Interviewer: Which surface of the target does the binder cover?

Designer: Mostly strands and neighbouring loops near the two ends of the chain of a MOSC domain-containing protein, where a partly hydrophobic patch lies beside an acidic stretch. The partner is a helical minibinder of 70 residues. All structures and binding outcomes here are computed predictions, not measurements.

Interviewer: The target sequence is: MTTPDVEGRELSRIGSVEAIHTIPETGGGPEPRDSVEAAAGRGLEGDRYYKGDGIYNERDDLEPSDVTLIEAEALAAAHEEYGVDFGPGEHRRNITTREVSLNHLVGEQFHVGEVVLEGIGLCEPCGYMQSLADQPDAAEALTHRGGLDARIIESGTIGVDDEIIW

The starting binder is: PPLTPEERAEKQERLLAIYGRYWRRFAEIAEARGLTGISMSFKAFKGLPPEERKEFLSAAKQLRKLAREQ

Structure prediction before any mutation:
Amino acid sequence: MTTPDVEGRELSRIGSVEAIHTIPETGGGPEPRDSVEAAAGRGLEGDRYYKGDGIYNERDDLEPSDVTLIEAEALAAAHEEYGVDFGPGEHRRNITTREVSLNHLVGEQFHVGEVVLEGIGLCEPCGYMQSLADQPDAAEALTHRGGLDARIIESGTIGVDDEIIW
Amino acid sequence: PPLTPEERAEKQERLLAIYGRYWRRFAEIAEARGLTGISMSFKAFKGLPPEERKEFLSAAKQLRKLAREQ
């Protein structure tokens, strides 16, 4: 049986979770995960932004986001165009996606497995990325493709290989 | 324990049948409701009953796992 070869890309707005990372402590290293619990109003269990019972995270220049996503394609383009290589999770985003146009999802809801997220803003590269020792072009390489800040609308488990429906 | 090639093929065939059936339902909903735009697949998918959504997602994940691990 052939996979659905639907006409037009509107019917093929489906991608996947390629990798998951959490960062348990501010300034600490990323930890790869096979799965993670996503809790509406709180964030990802085990991540530094995980919030107690509905209290907003008041971190500096971040909007009240629960989870961050980045396209695997953006990381590949950074490598091809700038020679920049991130180690796994070193871009400091939680969910690495495949075949999802994250930049189009600000203000839009989408499924990640059974979880529902809503895009709330674009992530631009930060000064932390510019401070990465041997890769001075890291922030430039991800300009306008640094990922998506999202909030969790419907709780559940996010896992590697989950379908993303957008 | 790893599946034999025959067991893998049989499992894949079953999962593709489930995935394809719900994908067609999915496309029918999108067409019947005239869904277009950025979030059309999300809206069409929400048109499926919760149990069918779960079956589709489970089949999709298992298919990706088979492709990645085999």
């Amino acid at each position: 049986m052939t996979t659905p070869d639907v006409e037009g890309r509107e019917l093929s707005r489906i991608g996947s979770v390629e990798a998951i990372h959490t960062i348990p402590e501010t300034g600490g290293g990323p930890e790869p995960r096979d799965s993670v619990e996503a809790a509406a109003g709180r964030g990802l269990e085990g991540d530094r932004y995980y919030k107690g019972d509905g209290i907003y995270n008041e971190r500096d220049d971040l909007e009240p986001s629960d989870v961050t996503l980045i396209e695997a394609e953006a990381l590949a383009a950074a490598h091809e165009e700038y020679g920049v290589d991130f180690g796994p999770g070193e871009h400091r985003r939680n969910i690495t996606t495949r075949e999802v146009s994250l930049n189009h999802l600000v203000g839009e809801q989408f499924h990640v497995g059974e979880v529902v997220l809503e895009g709330i803003g674009l992530c631009e590269p930060c000064g932390y990325m510019q401070s990465l020792a041997d890769q001075p072009d890291a922030a430039e390489a991800l300009t306008h493709r640094g990922g998506l800040d999202a909030r969790i609308i419907e709780s559940g488990t996010i896992g590697v290989d989950d379908e993303i429906i957008w | 324990p790893p599946l034999t090639p025959e067991e893998r093929a049989e499992k894949q065939e079953r999962l593709l049948a489930i995935y394809g059936r719900y994908w067609r339902r999915f496309a029918e909903i999108a067409e019947a409701r005239g869904l277009t735009g950025i979030s059309m697949s999300f809206k069409a998918f929400k048109g499926l009953p919760p149990e069918e959504r779960k079956e589709f997602l489970s089949a999709a994940k298992q298919l990706r796992k088979l492709a990645r691990e085999q």

What happens with the swap K61H, in the binder's third helix?

Designer: Predicted binding is sharply reduced. Binder Lys61 lies against target Asp161 and forms a salt bridge with Asp162, whereas the histidine candidate cannot be placed reliably. Histidine is shorter and mostly uncharged, so it probably serves this acidic stretch poorly. The start remains the incumbent, the best design so far.

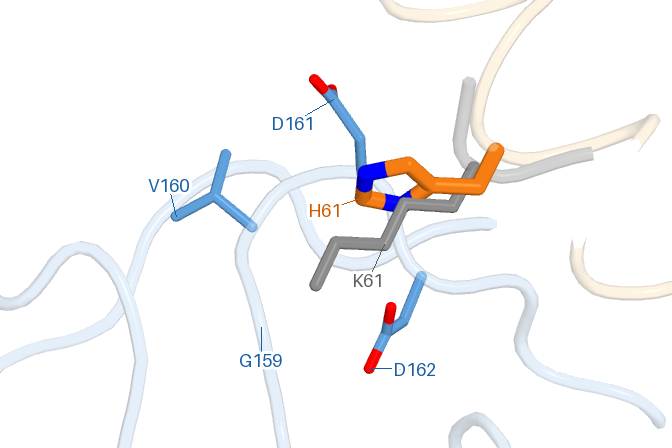
K61H near target Asp161 and Asp162, with the old side chain gray, the new one orange and target residues blue. Here and below, any dashes link polar atoms that lie close in one sampled model; the text counts only contacts that most of the models share.

Interviewer: And F56Y, in the same helix?

Designer: It is predicted to improve binding and becomes the incumbent. Like phenylalanine, binder Tyr56 rests against target Glu163 and Ile165, but it also hydrogen-bonds to Glu163. Adding a polar partner while keeping the ring may explain the gain. Elsewhere, binder Lys46 gains a hydrogen bond to target His111, and binder Arg68 loses its packing against target Asp161.

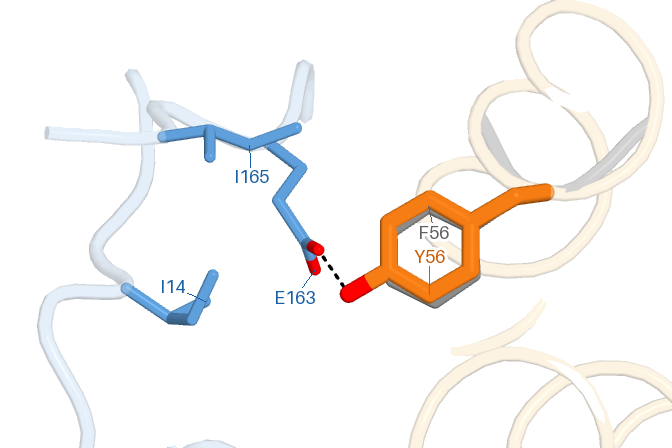
F56Y beside target Ile14, Glu163 and Ile165.

Interviewer: What about S41P, in the second helix, together with K61R?

Designer: Predicted binding is essentially unchanged, so neither is kept. Binder Ser41 hydrogen-bonds to the backbones of target Arg13 and Trp166. Proline, lacking both a hydroxyl and an amide hydrogen, loses those bonds. Binder Arg61 keeps the bridge to target Asp162 and also reaches Asp34 and the Val160 backbone. Gains may offset losses, but the pair alone cannot establish that.

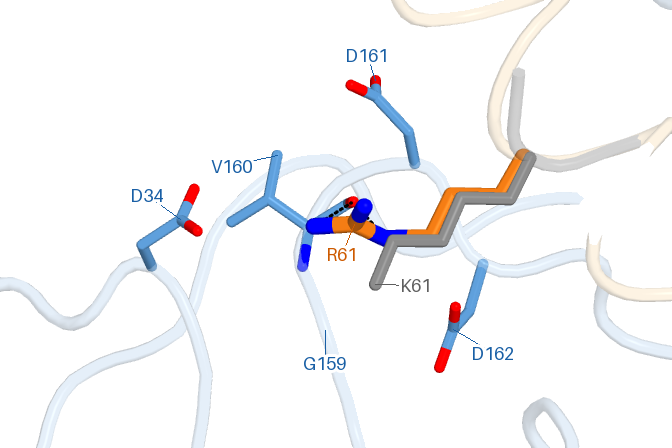
K61R among target Asp34, Val160, Asp161 and Asp162.

Interviewer: How does F45T fare in the second helix?

Designer: It is predicted to destabilize the complex severely and is dropped. Binder Phe45 covers target His111 and Ile165, and with threonine no dependable arrangement emerges. A small, polar side chain presumably cannot fill the space the ring occupies.

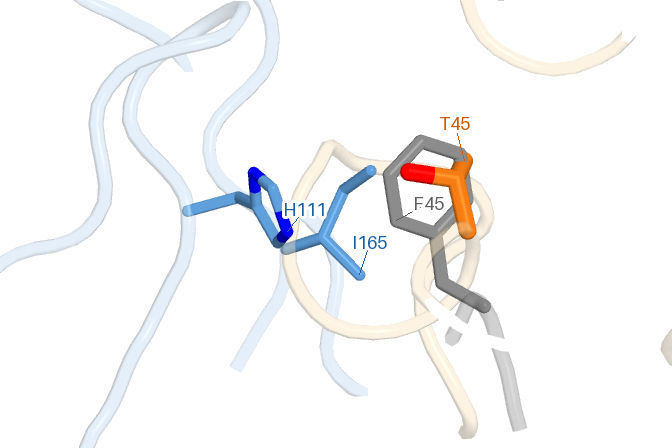
F45T laid onto the earlier design's pose, by target His111 and Ile165.

Interviewer: What does W23R do in the first helix?

Designer: Predicted binding is improved, making this the incumbent. Binder Trp23 contacts target Thr3, Val6, Arg9, Ser12 and Ile14, while arginine only grazes Ile14. Binder Phe26 also loses its contact with that isoleucine. The contacts do not explain the gain.

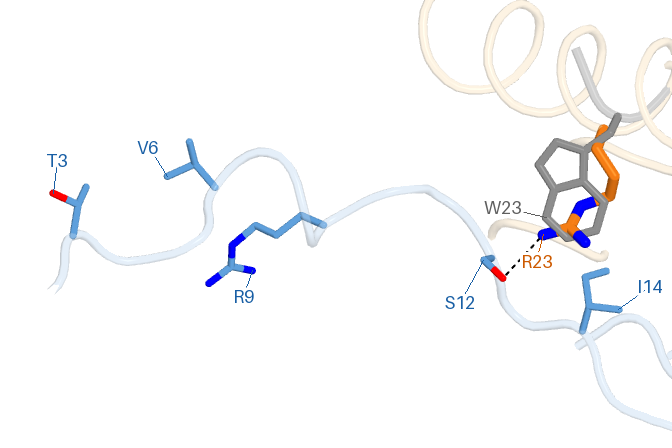
W23R near target Thr3, Val6, Arg9, Ser12 and Ile14.

Interviewer: Suppose Y56F now restores the phenylalanine.

Designer: That is predicted to impair binding greatly, so binder Tyr56 stays. The ring still meets target Glu163 and Ile165, but the hydrogen bond to Glu163 disappears, and binder Arg64 stops packing against that glutamate. The swaps in both directions point to the hydroxyl as valuable.

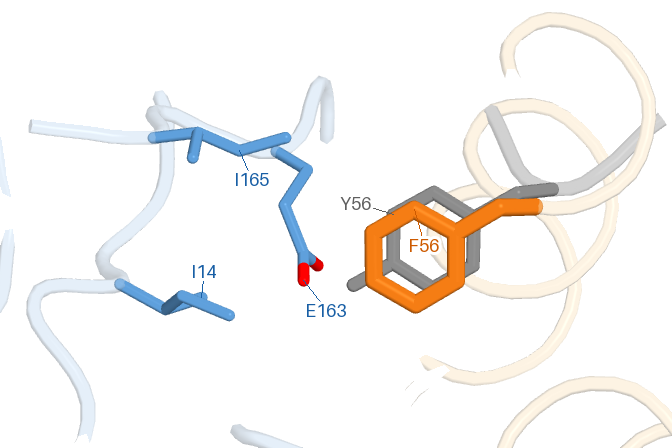
Y56F beside target Ile14, Glu163 and Ile165.

Interviewer: And K61R on its own?

Designer: Predicted binding is about the same, and the incumbent keeps lysine. Arginine preserves the contacts with target Asp161 and Asp162, adding a salt bridge to Asp34 and a hydrogen bond to the Val160 backbone. Meanwhile, binder Met40 and Tyr56 lose some packing. Either long, positive side chain seems to suit this site.

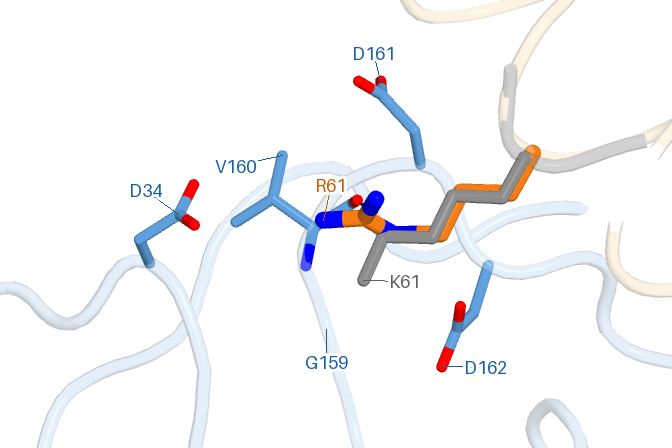
K61R with target Asp34, Val160, Asp161 and Asp162.

Interviewer: What comes of G37W, in the loop after the first helix?

Designer: Predicted binding is reduced, so glycine stays. Binder Gly37 makes a backbone hydrogen bond to target Arg13, which tryptophan loses while only brushing Leu11. Neighbouring binder Ile38 also comes away from target His104 and Glu108. Glycine may permit a loop shape that a bulky residue disturbs.

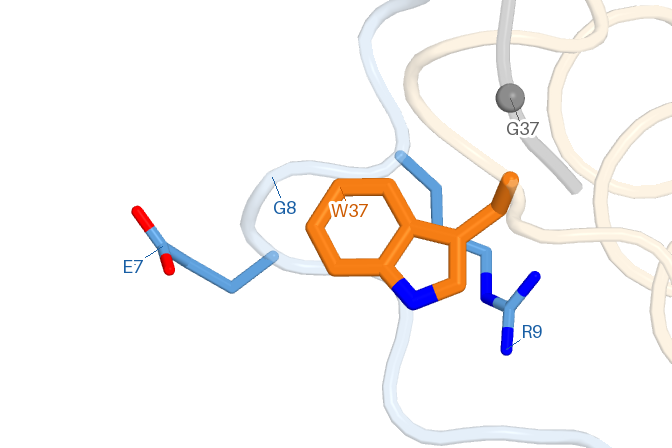
G37W near target Glu7, Gly8 and Arg9, with the old binder laid onto the new pose.

Interviewer: R64K exchanges one positive residue for another in the third helix. What is the result?

Designer: It is predicted to impair binding and is set aside. Binder Arg64 touches target Ser16, Asp161 and Glu163, forming a salt bridge with the glutamate. Lysine retains only the Asp161 contact. Charge alone appears insufficient here, and arginine's longer reach and broad, flat tip probably matter.

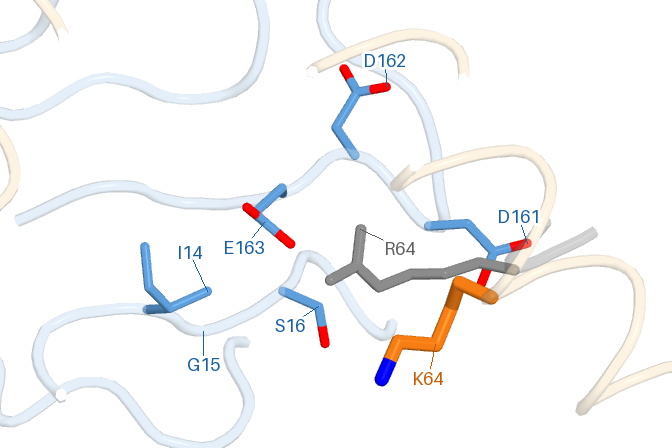
R64K near target Ser16, Asp161 and Glu163.

Interviewer: How about S39G in the loop with K46Q in the second helix?

Designer: Together they are predicted to stabilize the complex, and both enter the incumbent. Binder Ser39's hydrogen bond to target Glu108 is lost. Binder Gln46 keeps lysine's hydrogen bond to target His111, but gives up the packing there and the salt bridge to Glu154. These losses do not account for the improvement. Glycine might relax the loop, but neither swap can be credited separately.

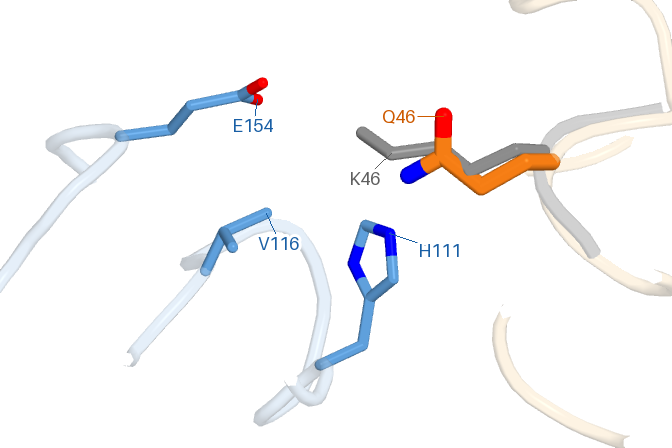
K46Q beside target His111, Val116 and Glu154.

Interviewer: What follows from L57R, in the third helix?

Designer: Predicted binding is reduced, and the incumbent stands. Binder Leu57 sits against target Gly113 and Glu114. Arginine touches only Gly113, and binder Lys54 loses its contact with target Glu114 too. No salt bridge forms despite the nearby acid, suggesting that leucine's fit is worth more than added charge.

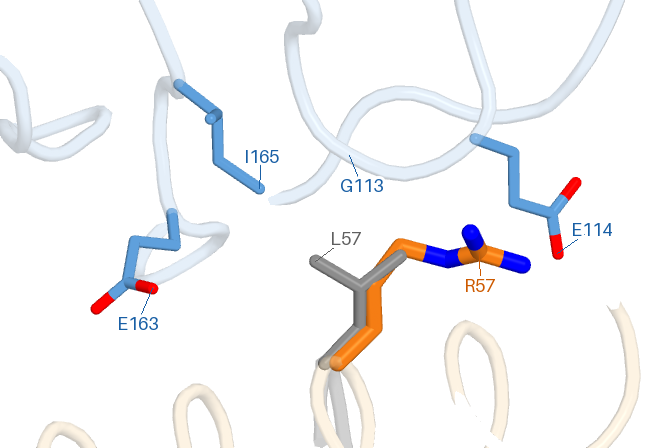
L57R by target Gly113, Glu114, Glu163 and Ile165.

Interviewer: And the candidate carrying F45S?

Designer: Predicted binding is greatly reduced, so binder Phe45 remains. With serine replacing the ring over target His111 and Ile165, the binder has no trustworthy placement. This echoes threonine and supports a need for hydrophobic bulk here.

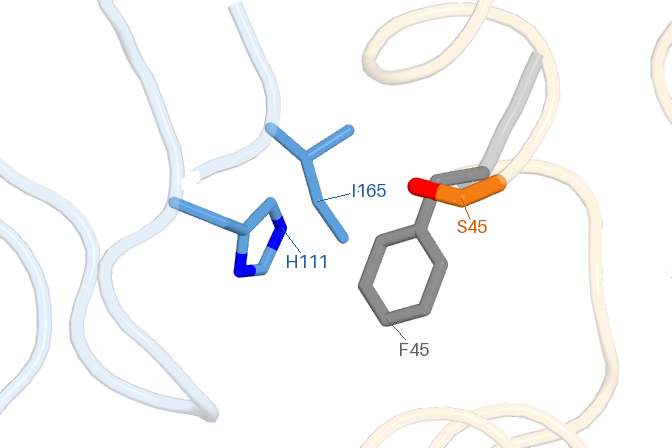
F45S laid onto the earlier design's pose, by target His111 and Ile165.

Interviewer: What about F42W, a turn away along that helix?

Designer: The swap is predicted to destabilize the complex and is not kept. Binder Phe42 nestles among target Gln109, Phe110, His111, Val116 and Trp166. Tryptophan adds a hydrogen bond to the Gln109 backbone and contact with Ile165, but loses Phe110 and Val116. The larger ring seems to sit less snugly in this pocket.

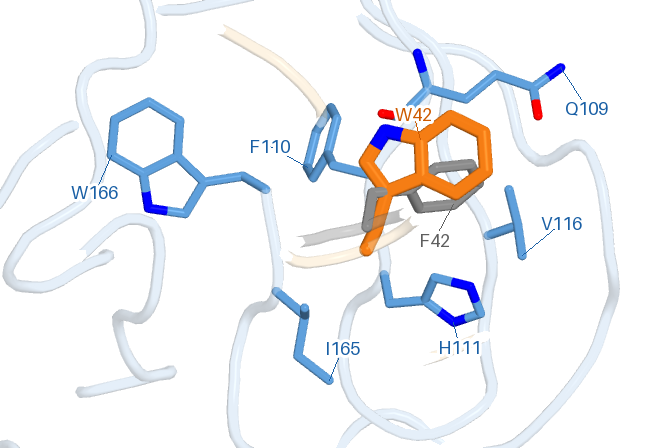
F42W among target Gln109, Phe110, His111, Val116, Ile165 and Trp166.

Interviewer: How do L57K and K61N behave together?

Designer: They are predicted to impair binding severely, and both are dropped. In the incumbent, binder Leu57 meets target Gly113 and Glu114, while binder Lys61 pairs with target Asp162. This candidate's placement is too uncertain to read new contacts. Removing the positive charge at binder position 61 fits the histidine result, though either swap could contribute.

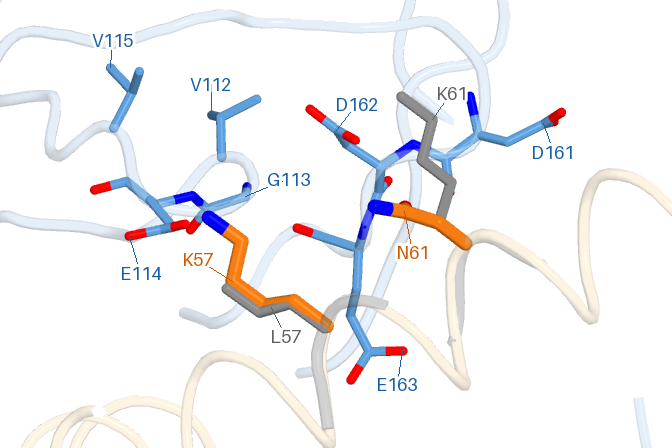
L57K and K61N laid onto the earlier design's pose, near target Gly113, Glu114, Asp161 and Asp162.

Interviewer: And L16Y, in the first helix, combined with L57Q?

Designer: Predicted binding is reduced, so both leucines stay. Binder Leu16 hardly reaches target Met1, and tyrosine finds no lasting partner. Binder Gln57 hydrogen-bonds to the backbones of target Gly113 and Glu163 but loses Glu114. Other contacts shift both ways, including loss of binder Ser41's backbone bond to target Trp166. A preference for leucine at binder position 57 is plausible, though not isolated here.

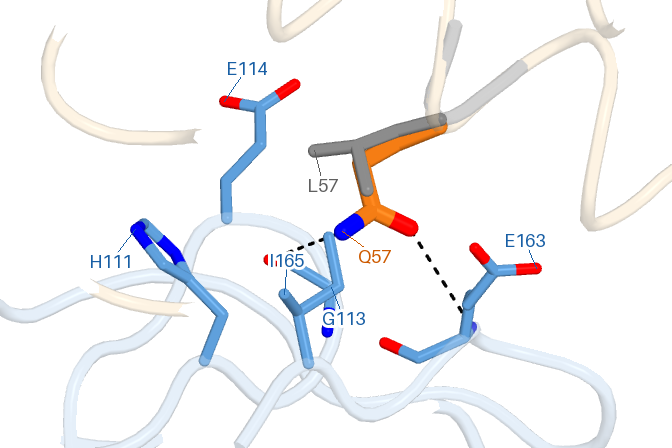
L57Q near target Gly113, Glu114 and Glu163.

Interviewer: What happens with G20N, in the first helix, plus S41A?

Designer: Predicted binding holds roughly level, leaving the incumbent in place. Binder position 20 only skims the target with either residue. Binder Ala41 still leans on target Arg13 but lacks serine's hydrogen bonds to Arg13 and Trp166, so those bonds look dispensable in this combination.

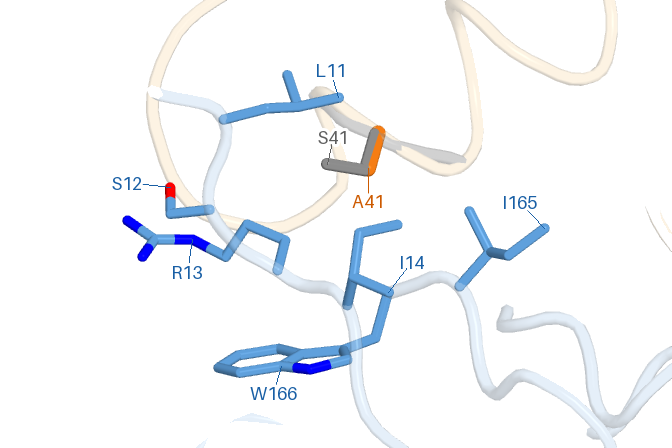
S41A beside target Ser12, Arg13 and Trp166.

Interviewer: And E31D, also in the first helix, with S41Q?

Designer: The pair leaves predicted binding about unchanged and is not carried forward. Binder Asp31 forms a salt bridge with target Arg9, which glutamate scarcely contacts. Binder Gln41 trades serine's hydrogen bonds for one to the backbone of target Ser12, and lies against Arg13 and Ile14. This region appears to accept different contacts without net benefit.

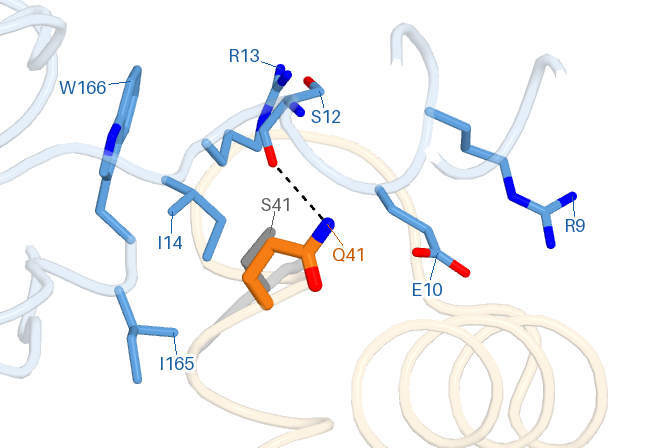
S41Q near target Ser12, Arg13, Ile14 and Trp166.

Interviewer: Which candidate ranks best overall?

Designer: The one carrying W23R, S39G, K46Q and F56Y. Its predicted binding is greatly improved over the start, and its interface is modelled with confidence. In that structure, binder Arg23 hydrogen-bonds to the backbone of target Leu11.

Its sequence is: PPLTPEERAEKQERLLAIYGRYRRRFAEIAEARGLTGIGMSFKAFQGLPPEERKEYLSAAKQLRKLAREQ

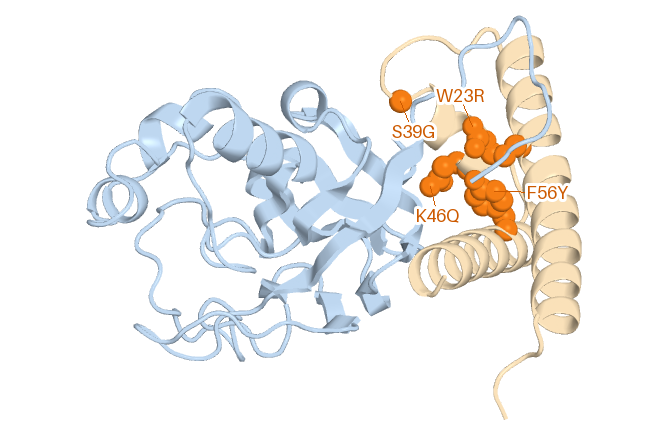
The whole final complex, with the target pale blue, the binder pale orange and side chains that differ from the start as orange spheres.

Interviewer: So what does this target want from a binder?

Designer: In the binder's second helix, the predictions favor Phe42 in the pocket around target Phe110, Val116 and Trp166, and binder Phe45 over target His111 and Ile165. In the third helix, they favor binder Tyr56 and Arg64 for their polar contacts with target Glu163, and binder Leu57 against target Gly113 and Glu114. Binder position 61 does best with lysine or arginine facing target Asp162.

Around that core, they prefer binder Gly37 in the loop, Arg23 over tryptophan, and Gly39 with Gln46 as a pair. Binder position 41 looks tolerant, although its swaps all come with a second change.

Interviewer: And what should a binder avoid?

Designer: The predictions weigh most heavily against small polar residues at binder position 45, losing the hydroxyl at 56 and losing the positive charge at 61. They also disfavor tryptophan at 37 or 42, lysine at 64 and arginine at 57, where other polar residues are suspect too. Extra hydrogen bonds or salt bridges do not reliably improve predicted binding, especially when they cost existing packing.